# Refining a nanobody against a Mesorhizobium DUF768 protein

The target is a DUF768 domain-containing protein from an unclassified Mesorhizobium: MTLREKVFENLQHAKENGDFEPGGFLHGETVEQLADDMVAYAADVEDEDPKDLIPHIQAWLDQEGIQIK

The starting nanobody, numbered sequentially along its chain, is: QVQLVESGGGLVQAGGSLRLSCAASGSTFPFNTMGWYRQAPGKQRDFLAVINLGGSTNYADSVKGRFTISRDNAKNTAYLQMNSLKVEDTAVYYCAAARFGDVYQKYWGQGTQVTVSS

Folding the sequences together gives this model.
Amino acid sequence: MTLREKVFENLQHAKENGDFEPGGFLHGETVEQLADDMVAYAADVEDEDPKDLIPHIQAWLDQEGIQIK
Amino acid sequence: QVQLVESGGGLVQAGGSLRLSCAASGSTFPFNTMGWYRQAPGKQRDFLAVINLGGSTNYADSVKGRFTISRDNAKNTAYLQMNSLKVEDTAVYYCAAARFGDVYQKYWGQGTQVTVSS
Repeated sequence: MTLREKVFENLQHAKENGDFEPGGFLHGETVEQLADDMVAYAADVEDEDPKDLIPHIQAWLDQEGIQIK
Repeated sequence: QVQLVESGGGLVQAGGSLRLSCAASGSTFPFNTMGWYRQAPGKQRDFLAVINLGGSTNYADSVKGRFTISRDNAKNTAYLQMNSLKVEDTAVYYCAAARFGDVYQKYWGQGTQVTVSS
């Protein structure tokens, strides 16, 4: 499973938990913070810079209609 | 097995202070996000505060300025400092923690009772 696939699986599960909704666990996160969090725990990532994930995470949030900080 | 255990609850007079702790065991890595919720009898569970791995915080308006969340990543522990307590703060307080990994995981503690007397 690639880093991108892991990132989107985690984002989808967090959405299913309601954690992006107001009062949710991740509602106060920035996209930069989410990217940092994903890289910190992705065991298969050798050279991934969190900055490379930011536009992909933002695009997913926009597609899903999710607003965070 | 990940477990979250809250401590520091109890009976306190209005105007007083308490510090809650949430110790996580069964994990070798810090959680991405740790937070506190509370639930009073007959009410929905309310969000209070979260702190992310980098130390950024977010608070519910009802507790801003009175409650402070912090964490100690070396101890895998989150804290909630509660000042200027009111009778309305009486509730069971729950710790929660979340982790990204192969799958996203969220964990809850069993809760600790806080009772504020006037």

All structures and outcomes here are computed predictions, and none has been tested experimentally.

## CDR3 and the target's Asn10 helix

Let's talk about Asn32Ser/Phe100Lys/Val103His. It is predicted to hurt binding badly compared with the starting design, our baseline. In that baseline, Phe100 rests against target Asn10, Leu26, Asp37 and Met38, Asn32 hydrogen-bonds to the target's Asp37 backbone, and Val103 meets target His13. The variant cannot be placed reliably, but a charged lysine plausibly suits the partly greasy Phe100 site poorly.

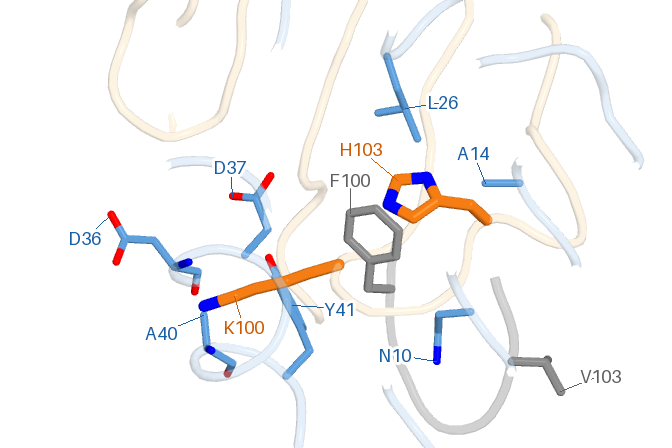
Phe100Lys and Val103His overlaid on the baseline pose near target Asn10, Leu26 and Asp37, with old side chains gray, new ones orange and target residues blue. Each close-up shows one of several predicted models, with close polar atoms joined by dashes; a bond that most other predictions lack is treated as absent in the text.

From what the model says, Phe31Ser/Gly101Asp/Val103Ile likely diminishes binding. Binder position 31 has no lasting contact either way, and Ile103 meets target His13 just as valine does. The visible loss is Gly101's backbone hydrogen bond to target Asn10, for which aspartate offers nothing in return.

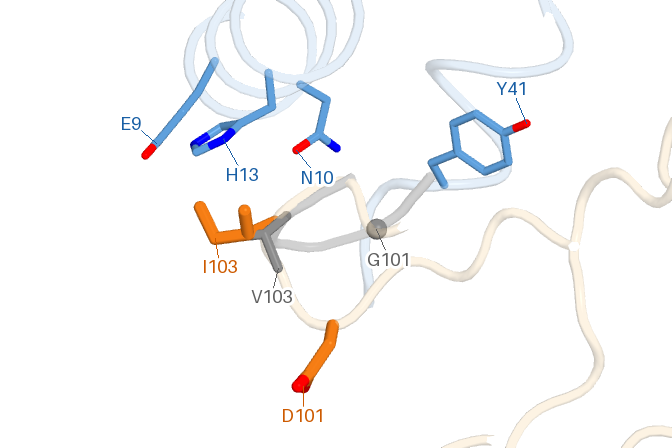
Val103Ile and Gly101Asp beside target Asn10 and His13.

According to the prediction, Pro30Ala/Asn32Tyr/Tyr104Asn makes the binder much worse at holding the target. No dependable pose emerges. Baseline Tyr104 lies against target Asn10, His13, Ala14, Asn17, Asp19 and Leu26, hydrogen-bonding to Asp19 and, through its backbone, to Asn10. Asparagine is probably too small to cover that surface, though the two CDR1 mutations may also matter.

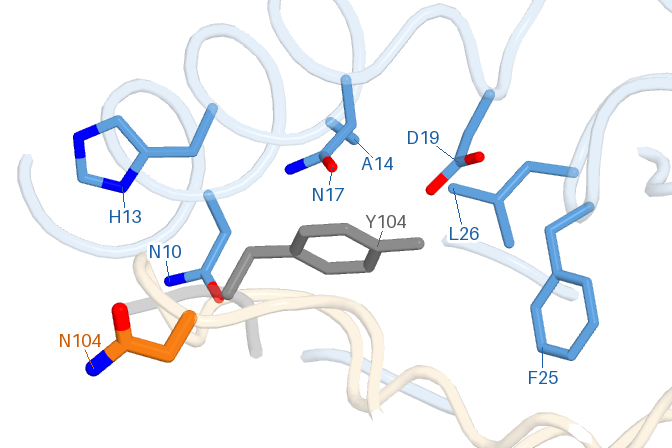
Tyr104Asn overlaid on the baseline pose near target His13, Ala14, Asn17 and Asp19.

Consider Pro30Met/Asn52Gln/Asp102Thr. It hurts predicted binding, and the pose is uncertain. In the baseline, Pro30 makes no stable contact, Asn52 only grazes target Glu29 and Gln33, and Asp102 forms a salt bridge with target Lys6. Threonine may give up that charge pairing without supplying a substitute.

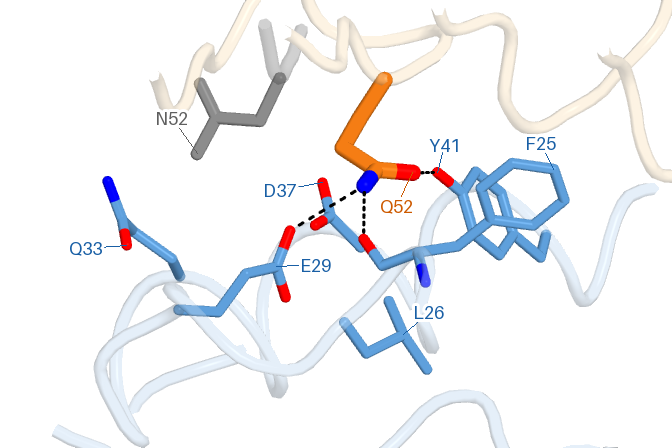
Asn52Gln near target Glu29 and Gln33.

The model suggests that Asn58Ser/Phe100Asn/Asp102Glu greatly diminishes binding. It finds no trustworthy placement. Binder Asn58 only brushes target Gly28, and glutamate preserves the charge at 102, so suspicion falls on exchanging the Phe100 ring for a small polar amide.

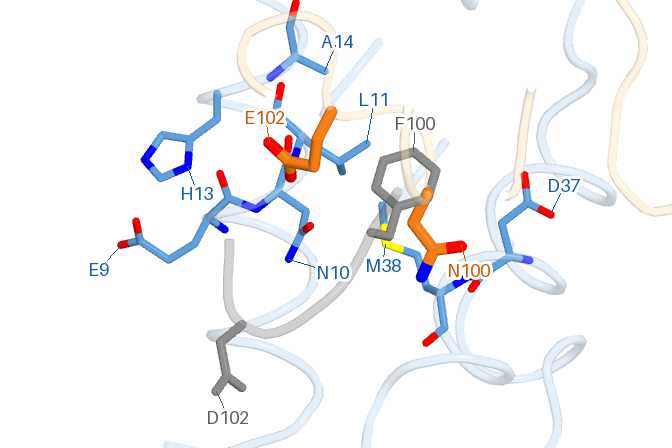
Phe100Asn and Asp102Glu overlaid on the baseline pose near target Asn10, Ala14 and Met38.

By the prediction, Ala97Gly/Tyr104Arg leaves the binder far less able to hold the target. The pose is unresolved. Arginine could in principle pair with target Asp19, but it lacks tyrosine's broad ring. Glycine may also loosen the base of CDR3, where Ala97 lightly touches target Phe25.

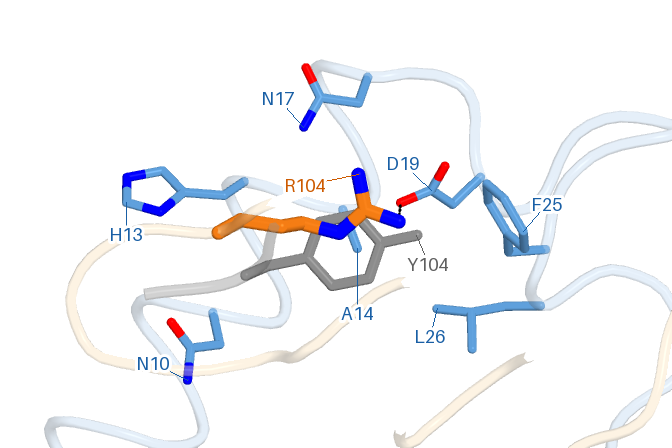
Tyr104Arg near target His13, Asn17 and Asp19.

## Around target Phe25 and Tyr41

Let's talk about Ala98Ile/Gly101Tyr/Lys106Gln. It helps predicted binding and becomes the baseline. Ile98 keeps alanine's contact with target Phe25 and reaches Leu26 too. Tyr101 trades glycine's backbone bond to target Asn10 for packing against Tyr41, while binder Phe100 picks up a backbone bond to that asparagine. Gln106 stays against target Phe25 but gives up lysine's salt bridge to Asp19.

Elsewhere, binder Pro30 and Trp108 gain contacts with target Tyr41 and Phe25 respectively, while binder Val103 and Tyr104 lose some packing. The added nonpolar contact seems to outweigh the losses.

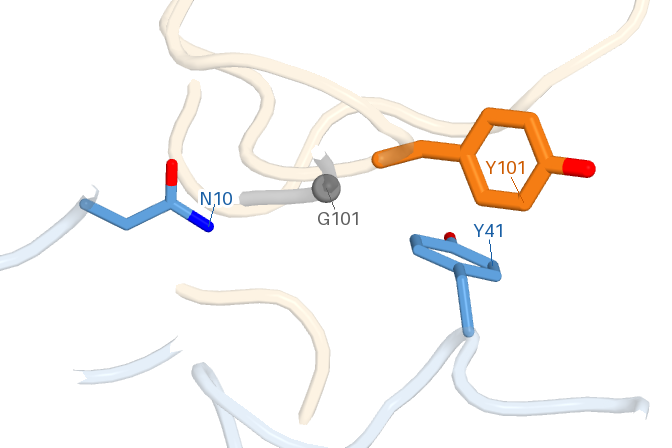
Gly101Tyr with target Asn10 and Tyr41.

From what the model says, Ile98Ala/Tyr101Gly/Val103Thr likely diminishes binding sharply. The two reversions remove contacts with target Leu26 and Tyr41, although Gly101 recovers its bond to target Asn10. Thr103, like valine, only skims that residue. Because binder Gln106 remains, the earlier gain probably owes much to position 98, 101 or both.

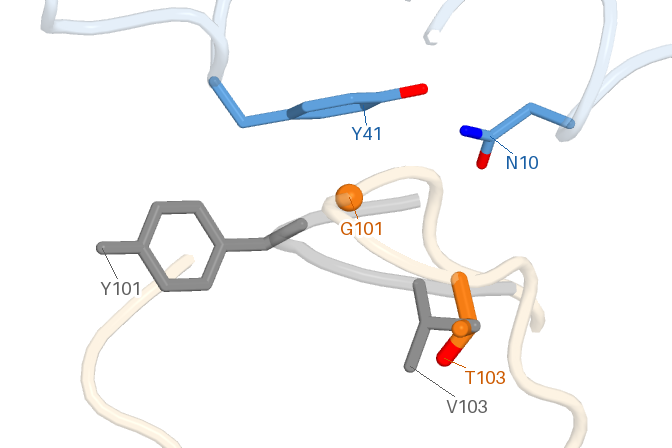
Tyr101Gly and Val103Thr near target Asn10 and Tyr41.

## CDR1, CDR2 and the target's Asp37 helix

According to the prediction, Pro30Tyr/Phe31Leu/Thr33Ile makes the binder better at holding the target. All three carry forward into the baseline. Tyr30 loses proline's packing and backbone bond with target Tyr41, but Leu31 settles against Ala40 and Tyr41, where phenylalanine made only a glancing contact. Ile33 adds target Asp37 to threonine's contact with Phe25. Binder Leu53 also meets that aspartate, while binder Asn32 loses its hydrogen bond to it. Aliphatic side chains appear to fit this helix face well.

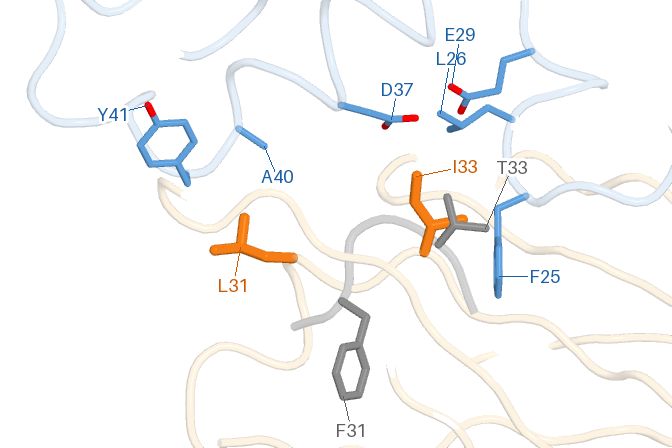
Thr33Ile and Phe31Leu with target Phe25, Asp37, Ala40 and Tyr41.

Consider Ile33Val/Leu53Arg/Phe100Met. It is expected to hurt binding. Val33 and Arg53 both lose contact with target Asp37, despite arginine's complementary charge. Met100 retains target Asn10 and Met38 and exchanges Ala14 for Leu26, while binder Leu31 slips off target Ala40 and Tyr41. Thinner packing along the helix is a plausible cause.

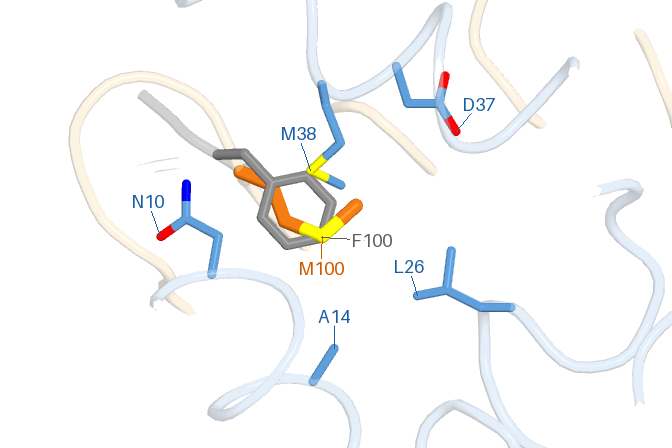
Phe100Met among target Asn10, Ala14, Leu26 and Met38.

The model suggests that Ile33Trp/Asn58Tyr/Val103Thr greatly diminishes binding. No credible pose results. Tryptophan may be too bulky for Ile33's place against target Phe25 and Asp37. Tyr58 also replaces an asparagine that, in this baseline, hydrogen-bonds to the target's Gly28 backbone.

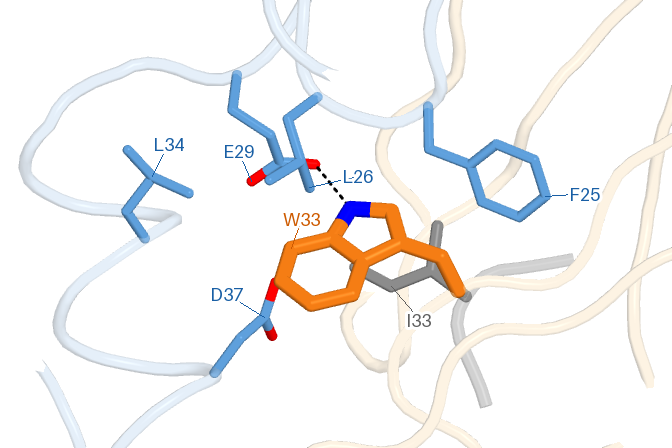
Ile33Trp near target Phe25, Leu26 and Asp37.

By the prediction, Gly35Gln/Ser56Thr/Phe100Tyr makes the binder much worse at holding the target. Without a reliable pose, several explanations remain open. Glutamine may crowd target Phe25, which Gly35 just reaches, and threonine may disturb Ser56's hydrogen bond to target Gln33. Tyrosine's hydroxyl may fit poorly where Phe100 meets target Ala14 and Met38.

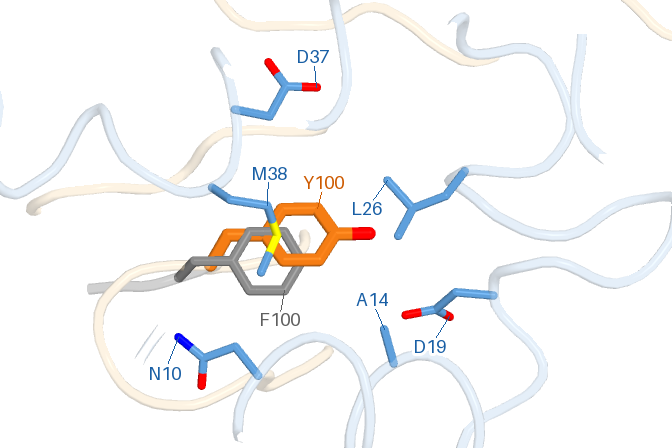
Phe100Tyr overlaid on the baseline pose near target Asn10, Ala14 and Met38.

Let's talk about Leu53Phe/Ile98Val/Asp102Asn. It hurts predicted binding. Phe53 leaves target Asp37, the shorter Val98 no longer reaches target Leu26, and neutral Asn102 loses the salt bridge to target Lys6. Binder Leu31 also loses its packing. New hydrogen bonds from binder Asn32 and Asn52 to target Asp37 apparently do not compensate.

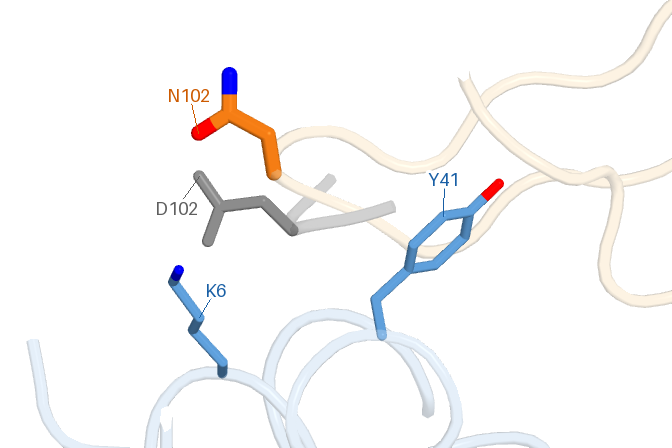
Asp102Asn near target Lys6 and Tyr41.

## The target's Phe25 loop and its flanking helices

From what the model says, Asn52Tyr/Asp102Tyr likely enhances binding. This design becomes the baseline. Asn52's hydrogen bond to target Glu29 gives way to a ring that lies against Gly28 and Glu29 and hydrogen-bonds to the Phe25 backbone. Tyr102 abandons target Lys6, packing against Tyr41 and bonding through its backbone to Asn10. Binder Val50 loses touch with target Phe25. The salt bridge thus looks dispensable when other contacts replace it, though neither tyrosine can be credited alone.

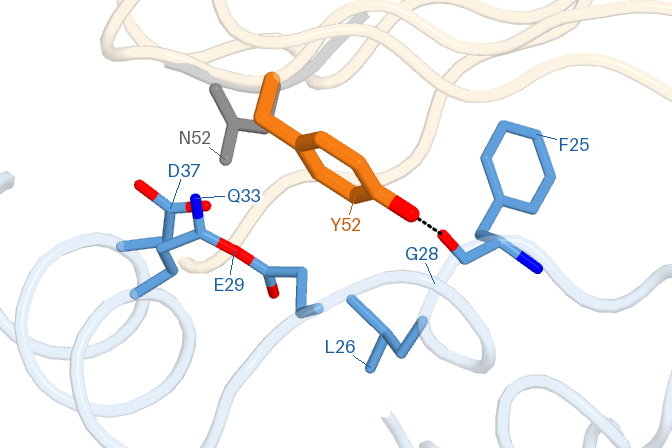
Asn52Tyr with target Phe25, Gly28 and Glu29.

According to the prediction, Leu31Phe/Phe100Leu/Tyr102Asp makes the binder far worse at holding the target. The model cannot settle on a pose. The two reversions remove side chains that pack on target Tyr41, and leucine replaces the ring against target Asn10 and Met38. Restoring aspartate's charge does not rescue this combination.

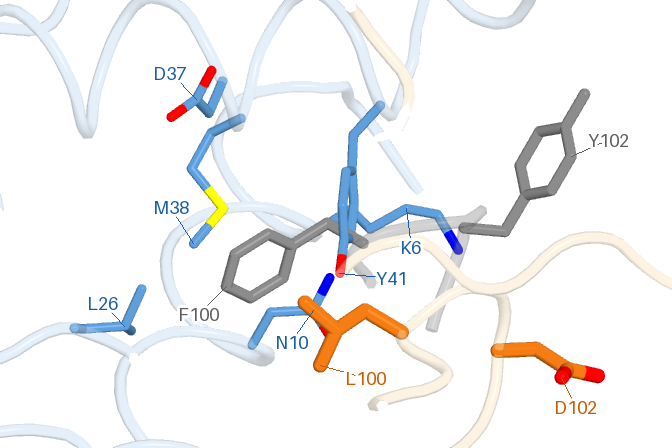
Phe100Leu and Tyr102Asp near target Lys6, Asn10, Met38 and Tyr41.

Consider Ala97Tyr/Val103Gln/Gln106Glu. It is predicted to hurt binding severely. All three original residues touch the target only lightly and the new pose is unreliable, so contacts explain little. Tyr97 might crowd the base of CDR3, and Glu106 might repel target Asp19.

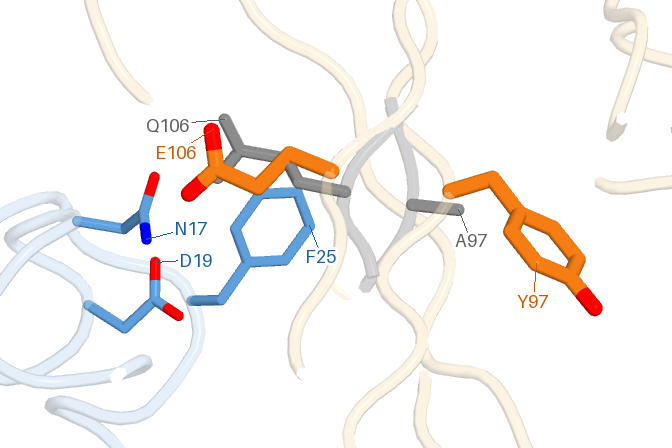
Gln106Glu and Ala97Tyr overlaid on the baseline pose near target Asn17, Asp19 and Phe25.

The model suggests that Leu31Pro/Tyr104Ala greatly diminishes binding. No convincing pose is found. Alanine removes the ring covering target His13, Ala14 and Asn17, along with the hydroxyl that bonds to Asp19. Proline may also distort CDR1 where Leu31 meets target Ala40 and Tyr41.

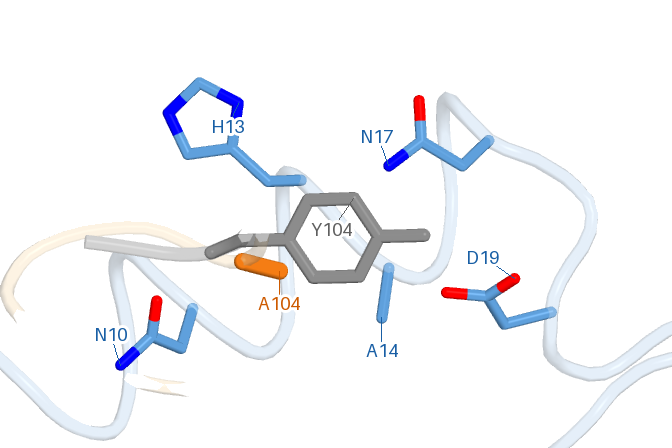
Tyr104Ala near target His13, Ala14, Asn17 and Asp19.

By the prediction, Tyr52Pro/Phe100Leu leaves the binder much less able to hold the target. Pro52 loses tyrosine's hydrogen bond and packing on the target loop, only grazing Glu29 and Asp37. Leu100 still finds target Leu26, Asp37 and Met38 and makes a backbone bond to Asn10. However, binder Leu31 leaves target Ala40, and binder Tyr102 moves from target Tyr41 to Lys6. Losing the Tyr52 ring is a plausible cause, but it is not isolated here.

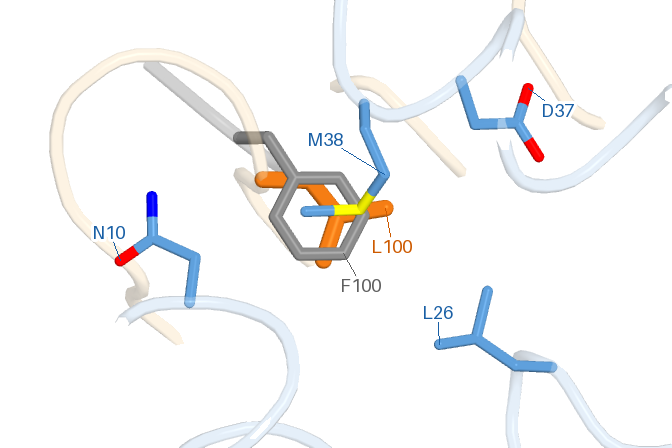
Phe100Leu among target Asn10, Leu26, Asp37 and Met38.

Let's talk about Leu31Ile/Ile33Gly/Ala97Tyr. It hurts predicted binding badly, and the pose is in doubt. Glycine removes the side chain resting on target Asp37, and isoleucine's different branching may fit target Ala40 and Tyr41 less well than leucine's. Tyr97 again puts bulk at the base of CDR3.

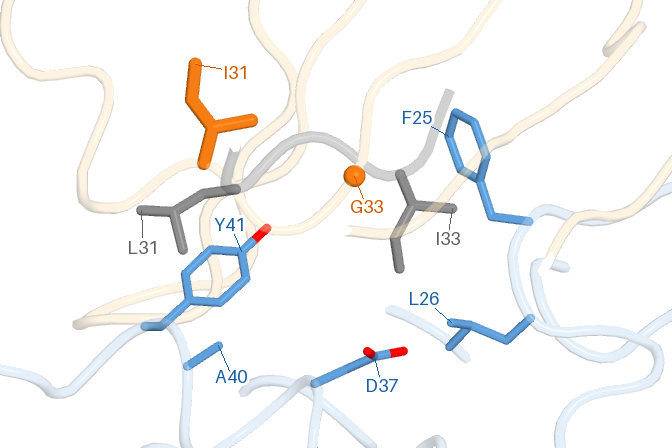
Ile33Gly and Leu31Ile near target Asp37, Ala40 and Tyr41.

## What this target wants from a binder

The best design carries Pro30Tyr/Phe31Leu/Thr33Ile/Asn52Tyr/Ala98Ile/Gly101Tyr/Asp102Tyr/Lys106Gln. It has a confidently modelled interface and is predicted to bind far better than the start: QVQLVESGGGLVQAGGSLRLSCAASGSTFYLNIMGWYRQAPGKQRDFLAVIYLGGSTNYADSVKGRFTISRDNAKNTAYLQMNSLKVEDTAVYYCAAIRFYYVYQQYWGQGTQVTVSS

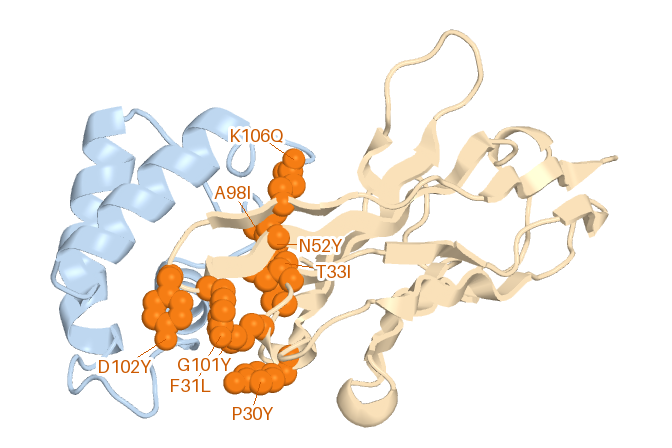
The whole final complex, with the target pale blue, the binder pale orange and the side chains that differ from the start as orange spheres.

The predictions favor a largely aromatic and aliphatic binding surface. Binder Tyr37, Ala96 and Ile98 surround target Phe25, with Ile98 reaching Leu26 and framework Phe47 meeting Gly23. Binder Phe100 sits against target Asn10 and Met38, while Tyr104 spans target His13 to Asp19. Every design replacing either of these two rings fares worse, though always with other mutations alongside.

Along the target's Asp37 helix, the predictions favor medium-sized aliphatic residues at binder Leu31, Ile33 and Leu53, with Ser56 hydrogen-bonding to target Gln33. Tyrosines at binder 52 and 102 combine packing with hydrogen bonds, and the final design does without the starting salt bridges.

The predictions argue against shrinking binder Ile33 or Ile98, putting polar residues at 100, and adding bulk at 33, 35 or 97. Because the mutations come in groups, these are tendencies, and each position's own contribution remains uncertain.